# Binding a Roseobacter GAF domain

How do you cover a surface that is greasy and charged at once? Our site, on a GAF domain-containing protein from Roseobacter, mixes hydrophobic side chains with aspartates, arginines and exposed backbone. A binder must bury the former while giving the polar groups something in exchange for their water.

The structures and binding effects here are all computed, and none is measured.

The target sequence: MEKDNGIYSLDALAEWLNGEIGDCSVLITQTQADRQLNLASSGVPLPKALRLEMPIRYSICQHVKAMDFPLVVDNALTHPLLRDNDAVTELGIAAYAGAPTHYGNLQPFGAVCVLKRSIHRWQASEISLILRAASFADRVFASTGNHSPRS

The starting design, a 70-residue minibinder: NKTFREIKKLPKEFRNKVKSLKKKGKEYLVDKVKKESKKKLREIFKKAPELGEEDFDYPWDNMSRVADAL

Predicted structure:
């Protein structure tokens, strides 16, 4: 990642966020009605079948998109929105923090999220990094003319 | 992002109300302020996944954590 020139791609953004937080997985996603697309990732030990996209039952980002507001969960095993999510029950995700991303006229699109396989108390500094990463993603989506699969 | 802006204002309103009650020696009313803030959160999250009353504290805690990080 180029510190002096900023971040110019979703892949570089994911790598940057992973480096700043450490010991985590990062996904930058687009959430659709029946699936989640994983547009960029860093440090994500996903089965090959789930690396580029996953059925909606694995998506935590769907809640971030629907709320158009960040979701910060220290313990996904007990959280009422997440405890029955397949990413938690099948993939071992135990902590999640994510912020919504947008395209076009600021329509919710997906999320930038950070995941851990252990329960984690998200610090304000970590949440701030995630919020800033989502803002960068919005600018990336704006600069590419909003070429999502449904445009 | 109208919903995001409205949610960002609630922690400040909450903190200000709690400070005012503490200044007036009315800390026993702080729980009432928390209940009113939960009602406001439910209005904002009308389209969010359905939440029961026992689940409501997660949206409030969530909003508060985000506001502290801004």
């Amino acid at each position: 990642m180029e510190k002096d020139n900023g971040i110019y791609s979703l892949d570089a953004l994911a790598e940057w966020l992973n480096g700043e937080i450490g010991d985590c997985s990062v996904l930058i996603t687009q959430t659709q009605a029946d699936r989640q697309l994983n547009l960029a990732s860093s440090g994500v030990p996903l089965p090959k079948a789930l690396r580029l996209e996953m059925p909606i039952r694995y998506s935590i980002c769907q809640h971030v998109k629907a709320m158009d507001f960040p979701l910060v969960v220290d313990n996904a095993l007990t959280h009422p929105l997440l405890r029955d999510n397949d990413a938690v029950t099948e993939l071992g995700i135990a902590a999640y923090a994510g912020a919504p991303t947008h395209y076009g006229n600021l329509q919710p699109f997906g999320a930038v999220c950070v995941l851990k396989r252990s329960i984690h108390r998200w610090q304000a500094s970590e949440i701030s990094l995630i919020l800033r990463a989502a803002s960068f993603a919005d600018r990336v989506f704006a600069s590419t003319g909003n070429h999502s699969p449904r445009s | 992002n109208k919903t995001f802006r409205e949610i960002k204002k609630l922690p400040k309103e909450f903190r200000n109300k709690v400070k005012s009650l503490k200044k007036k020696g009315k800390e026993y009313l702080v729980d009432k302020v928390k209940k009113e803030s939960k009602k406001k959160l439910r209005e904002i999250f009308k389209k969010a996944p359905e939440l029961g009353e026992e689940d409501f504290d997660y949206p409030w805690d969530n909003m508060s954590r985000v506001a502290d990080a801004l």

At the outset, the binder's helix 3 runs from the target's Pro80, past Phe69, to the helix bearing Ala124 and Ile127. Each trial edits the current lead and is compared with it.

## Helix 3 and the loop before it

We begin with P49L/L51T, at binder loop positions with no steady hold on the target. The predicted effect is neutral, so we keep the starting design. The pose shifts, but neither new residue finds a lasting partner.

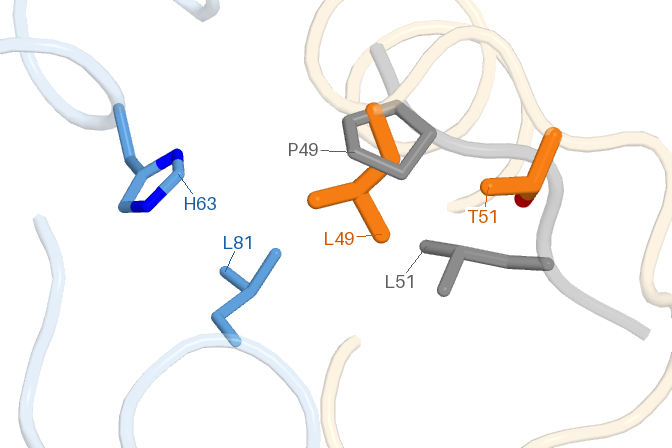
L51T and P49L near target His63 and Leu81, with the old binder laid onto the new pose; old side chains are gray, new ones orange and target residues blue. Dashes in these pictures mark polar contacts in a single prediction; the text counts only contacts that most of the models share.

Trial 2 is Y58M/R65E. The binder's Tyr58 rests against target His79 and Pro80. Its Arg65 forms a salt bridge with target Asp74, hydrogen-bonds to the Trp122 backbone and lies against the like-charged Arg121. The variant scores below the current lead and has no reliable placement. Glutamate may repel Asp74, but either swap could be responsible.

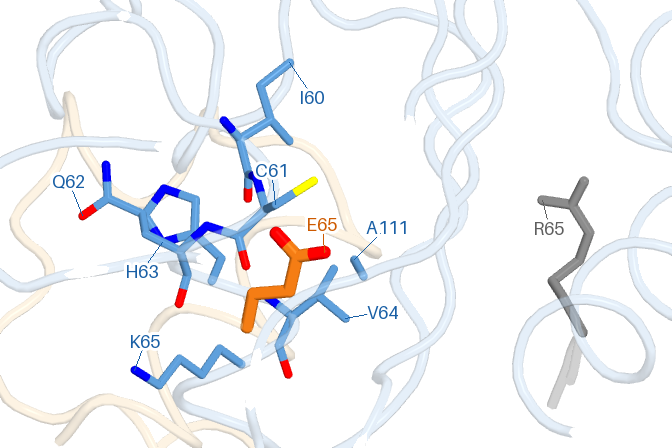
R65E, with the variant laid onto the earlier pose, near target residues including Gln62, His63 and Val64.

Next, A69L enlarges a binder alanine that touches target Ala124, Ile127 and Ser128. Predicted affinity increases, and this becomes the current lead. Leucine keeps Ala124 and Ile127 in a shifted pose. The binder's Leu70 leaves target Leu131, while its Phe4 reaches Leu81 and its Lys8 hydrogen-bonds to His63. The benefit may come from this repositioning.

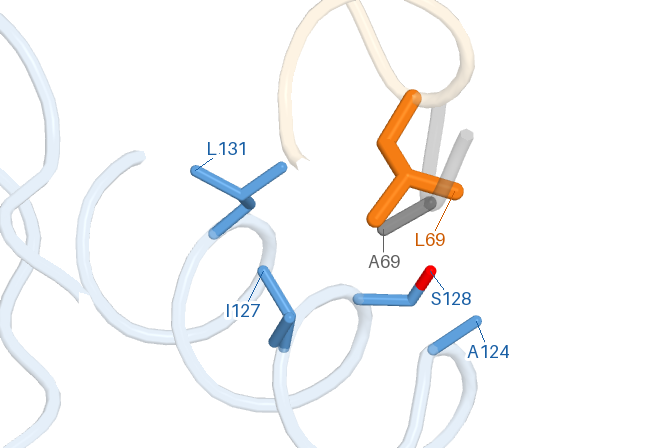
A69L beside target Ala124, Ile127, Ser128 and Leu131.

Trial 4, Y58L, replaces the binder tyrosine, which now hydrogen-bonds to target Thr78 as well as touching His79 and Pro80. By the model, the variant is far less likely to bind. Its pose is uncertain. Leucine offers neither a flat ring nor a hydroxyl, and this loop probably suits that combination.

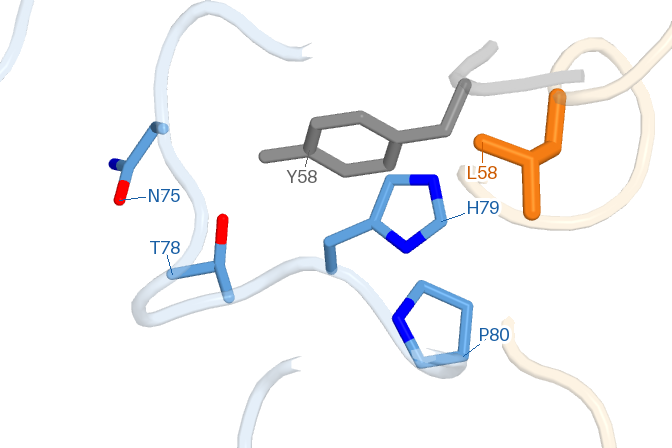
Y58L with target Thr78, His79 and Pro80.

## Helix 1 and positions around the interface

In K8A/R65H, we change the binder's Lys8, which touches target His63, Met67 and Leu81, and Arg65, the partner of target Asp74 and Trp122. The predicted effect is strongly negative. No dependable pose emerges. Both replacements lose reach and most or all of their charge, and we cannot divide the blame.

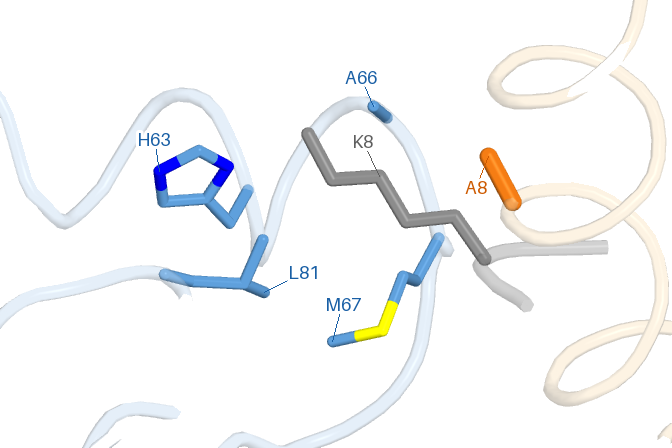
K8A near target His63, Ala66, Met67 and Leu81.

Trial 6, P11L, alters a helix 1 proline lying against target Met67 and Phe69. It scores above the current lead and is carried forward. Leucine keeps those partners, though the binder's Phe4 releases Leu81 and its Lys8 releases His63. Leucine probably fits this greasy patch better, and it restores a backbone NH to the helix.

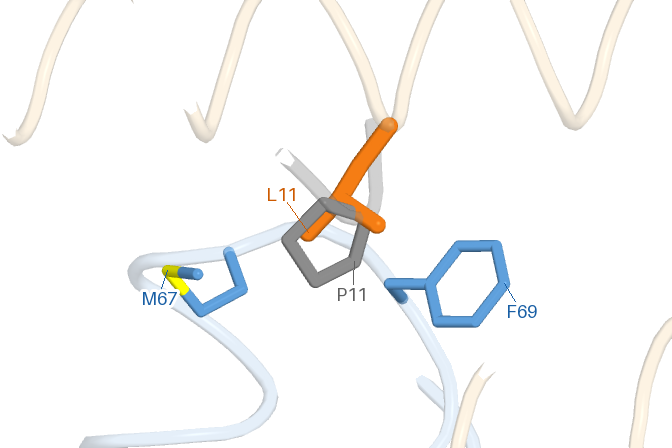
P11L against target Met67 and Phe69.

P59L replaces a proline in binder helix 3 that makes no steady target contact. Predicted affinity increases sharply, giving us a new lead. Leu59 also stays off the target, but the binder's Glu54 gains a salt bridge with Arg83, and Tyr58 regains its hydrogen bond to Thr78. Removing the proline may let the helix present these neighbours better.

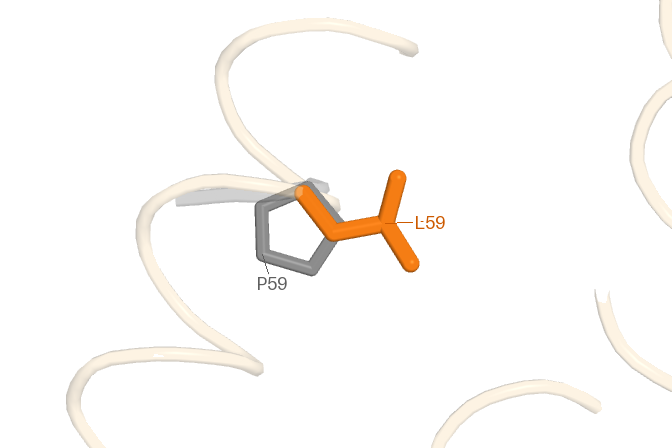
P59L, with no target residue close enough to draw.

Trial 8, E6K, reverses a helix 1 charge that has no regular target partner. Predicted affinity is essentially unchanged, and the current lead stays. The lysine finds no partner either.

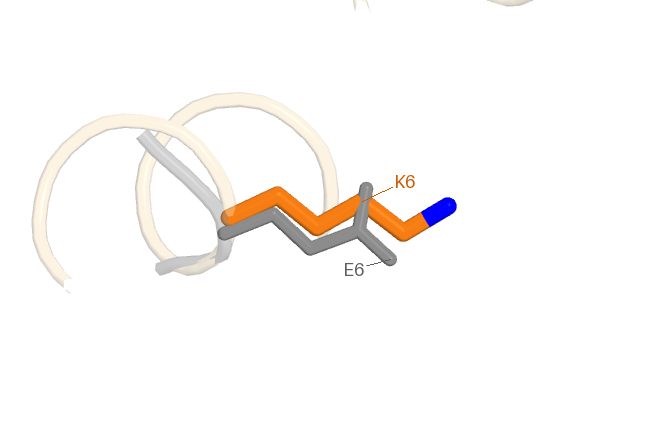
E6K, with no target residue nearby.

With L11M, we revisit the binder leucine against target Met67 and Phe69. The predicted effect is negative. Methionine touches the same residues, but contacts elsewhere rearrange: the binder's Lys8, Arg15 and Asp55 gain some, while Phe4 loses target Ala66 and Glu54 loses its bridge to Arg83. Leucine's branched, less flexible shape may seat the helix better.

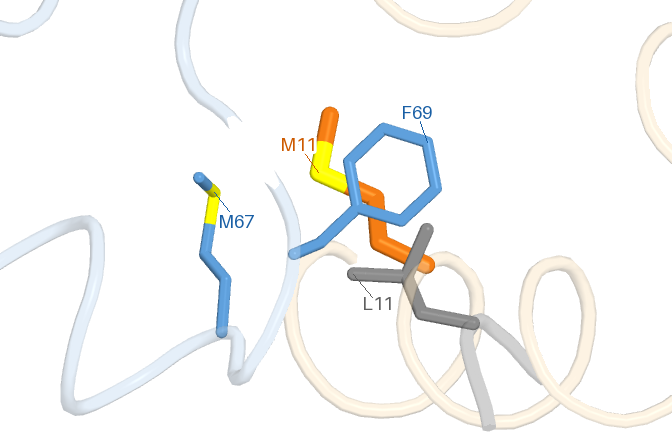
L11M against target Met67 and Phe69.

Trial 10, K17E, changes a helix 1 lysine without a lasting target contact. It scores level with the current lead and is set aside. Glutamate likewise stays clear of the interface.

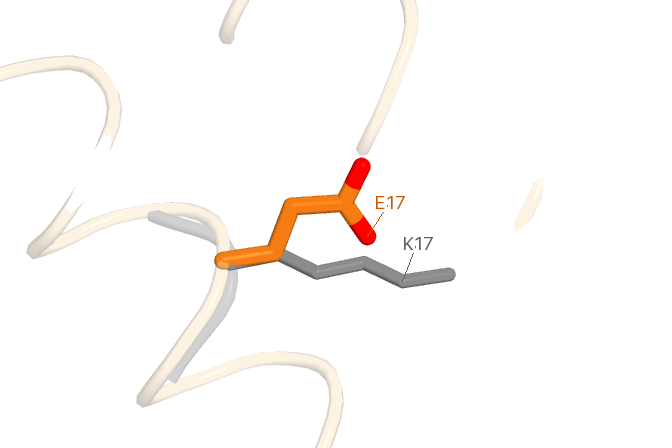
K17E, with no target residue in range.

K17A/S37G trims that lysine and a serine in binder helix 2, also off the interface. By the model, binding is about as likely as before, so the current lead stands. Neither smaller residue engages the target.

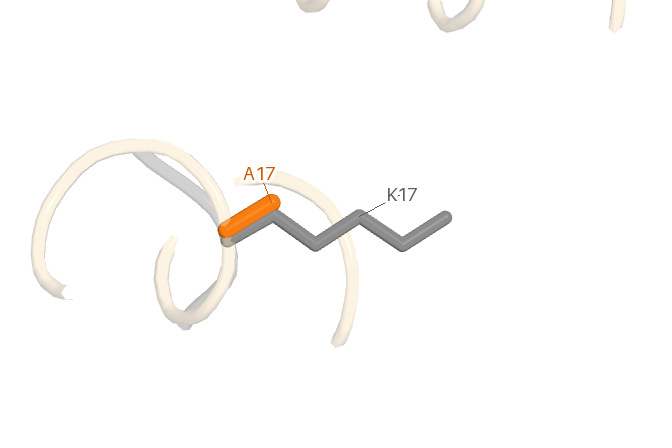
K17A, with no target residue close by.

## The polar anchors and the hydrophobic patches

Trial 12, R65Q, changes only the binder arginine that pairs with target Asp74 and the Trp122 backbone. Predicted affinity decreases. Glutamine hydrogen-bonds to Asp74 and touches Val72, but the salt bridge and backbone bond disappear. The binder's Arg15 and Tyr58 also lose polar links to Asp68 and Thr78. Arginine's charge and reach both seem useful here.

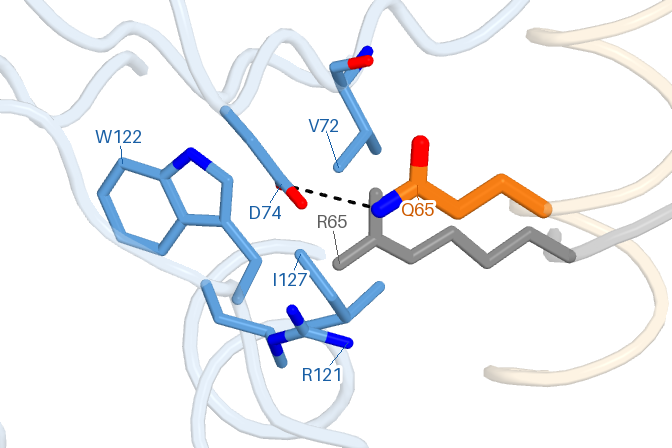
R65Q among target Val72, Asp74, Arg121 and Trp122.

L70K changes the binder's terminal leucine, which only grazes target Leu131. The predicted effect is neutral, and we keep leucine. Lysine makes no steady contact, suggesting there was little to lose in this pose.

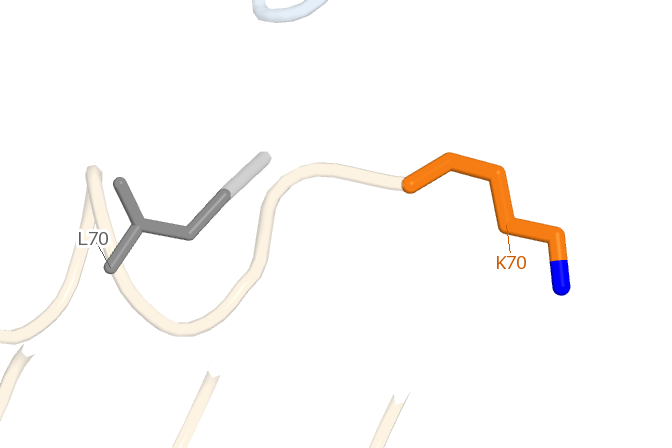
L70K, with the old binder laid onto the new pose and no target residue close enough to draw.

In F4A/M63Y, the binder's Phe4 starts against target Ala66 and Met67, and its Met63 against Phe69. The pair scores far below the current lead. Ala4 loses contact, and Tyr63 only brushes Phe69. Hydrophobic packing thins at both positions, so either could explain the drop.

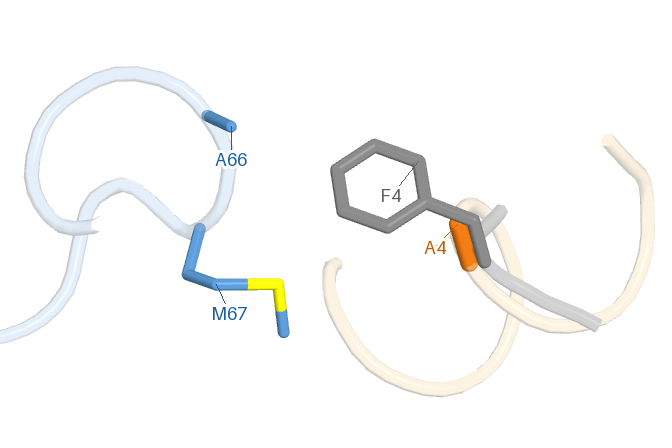
F4A beside target Ala66 and Met67.

Trial 15, E54L/M63R, changes the binder's partners for target Arg83 and Phe69, respectively. Predicted affinity decreases steeply. The model cannot place this variant with confidence. Leucine cannot form a salt bridge, and arginine brings charge to a greasy patch; both are plausible costs.

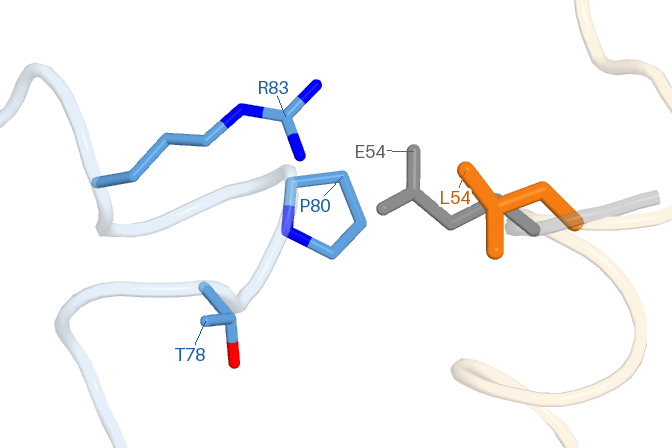
E54L, with the variant laid onto the earlier pose, near target Thr78, Pro80 and Arg83.

Now consider L11K/R65D. The binder's Leu11 covers target Met67 and Phe69, while Arg65 holds Asp74 and the Trp122 backbone. Binding is much less likely, by the model. The pose is unresolved. Lysine would put charge on a hydrophobic surface and aspartate would face another acid, though their effects are not separated.

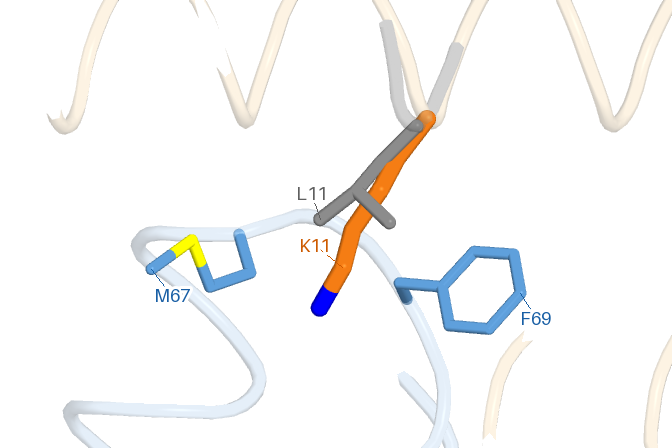
L11K with target Met67 and Phe69.

Trial 17 is R15Q/E54D. The binder's Arg15 touches target Phe69 and engages Asp68 through a salt bridge and a backbone hydrogen bond; Glu54 pairs with Arg83. The variant scores about even with the current lead, which stays. Gln15 keeps the backbone bond and Phe69, while Asp54 has no steady contact. Both salt bridges appear dispensable, perhaps because water competes for them.

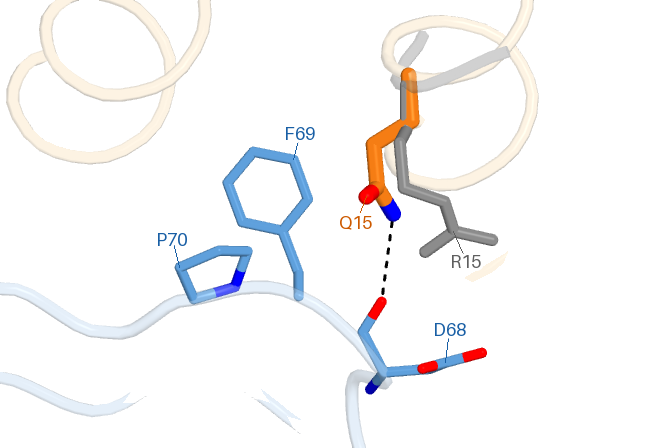
R15Q near target Asp68, Phe69 and Pro70.

K19E/L69A combines a helix 1 charge reversal, away from the target, with a change to the binder leucine touching target Ala124 and Ile127. The predicted effect is positive, and both swaps are kept. Glu19 stays off the interface. Ala69 retains those neighbours and adds a backbone hydrogen bond to Ser128. The binder's Leu70 settles on Leu131 and Lys8 on Met67, while Arg15 lets go and Arg65 approaches the like-charged Arg121. With both prolines replaced, alanine may fit more closely, but Glu19 could also contribute.

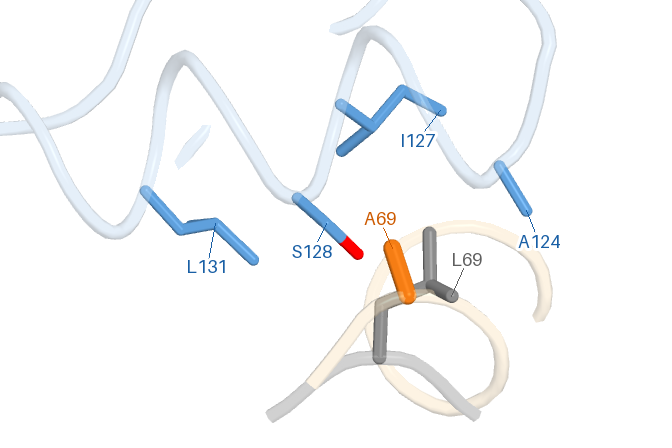
L69A beside target Ala124, Ile127, Ser128 and Leu131.

## What the site asks of a binder

That design is the overall best. It differs from the start by P11L/K19E/P59L, scores far above it and has a confidently predicted interface.

Its sequence: NKTFREIKKLLKEFRNKVESLKKKGKEYLVDKVKKESKKKLREIFKKAPELGEEDFDYLWDNMSRVADAL

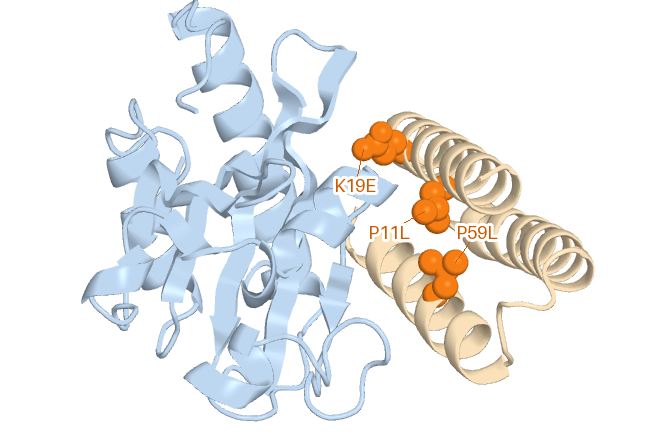
The final complex, with the target pale blue, the binder pale orange and side chains that differ from the start as orange spheres.

The predictions favor a hydrophobic cover for target Met67 and Phe69, supplied by the binder's Phe4, Ile7, Leu11, Phe14, Met63 and Val66. At binder position 11, leucine beats proline and methionine. Leucine also beats proline at 59, without touching the target.

Around that cover, they favor binder Tyr58 against the target's Thr78, His79 and Pro80, and binder Arg65 reaching Asp74 and the Trp122 backbone. The binder's Asn62 hydrogen-bonds to the backbone of target Pro70 and Val72, though no trial tests it. Binder position 69 accepts alanine or leucine, depending on context, while positions 6, 17 and 70 tolerate the swaps tried.

The predictions argue against replacing Tyr58 or Arg65. On evidence from paired swaps alone, they also discourage shrinking Phe4 or putting charge on the hydrophobic patch through binder positions 11 and 63.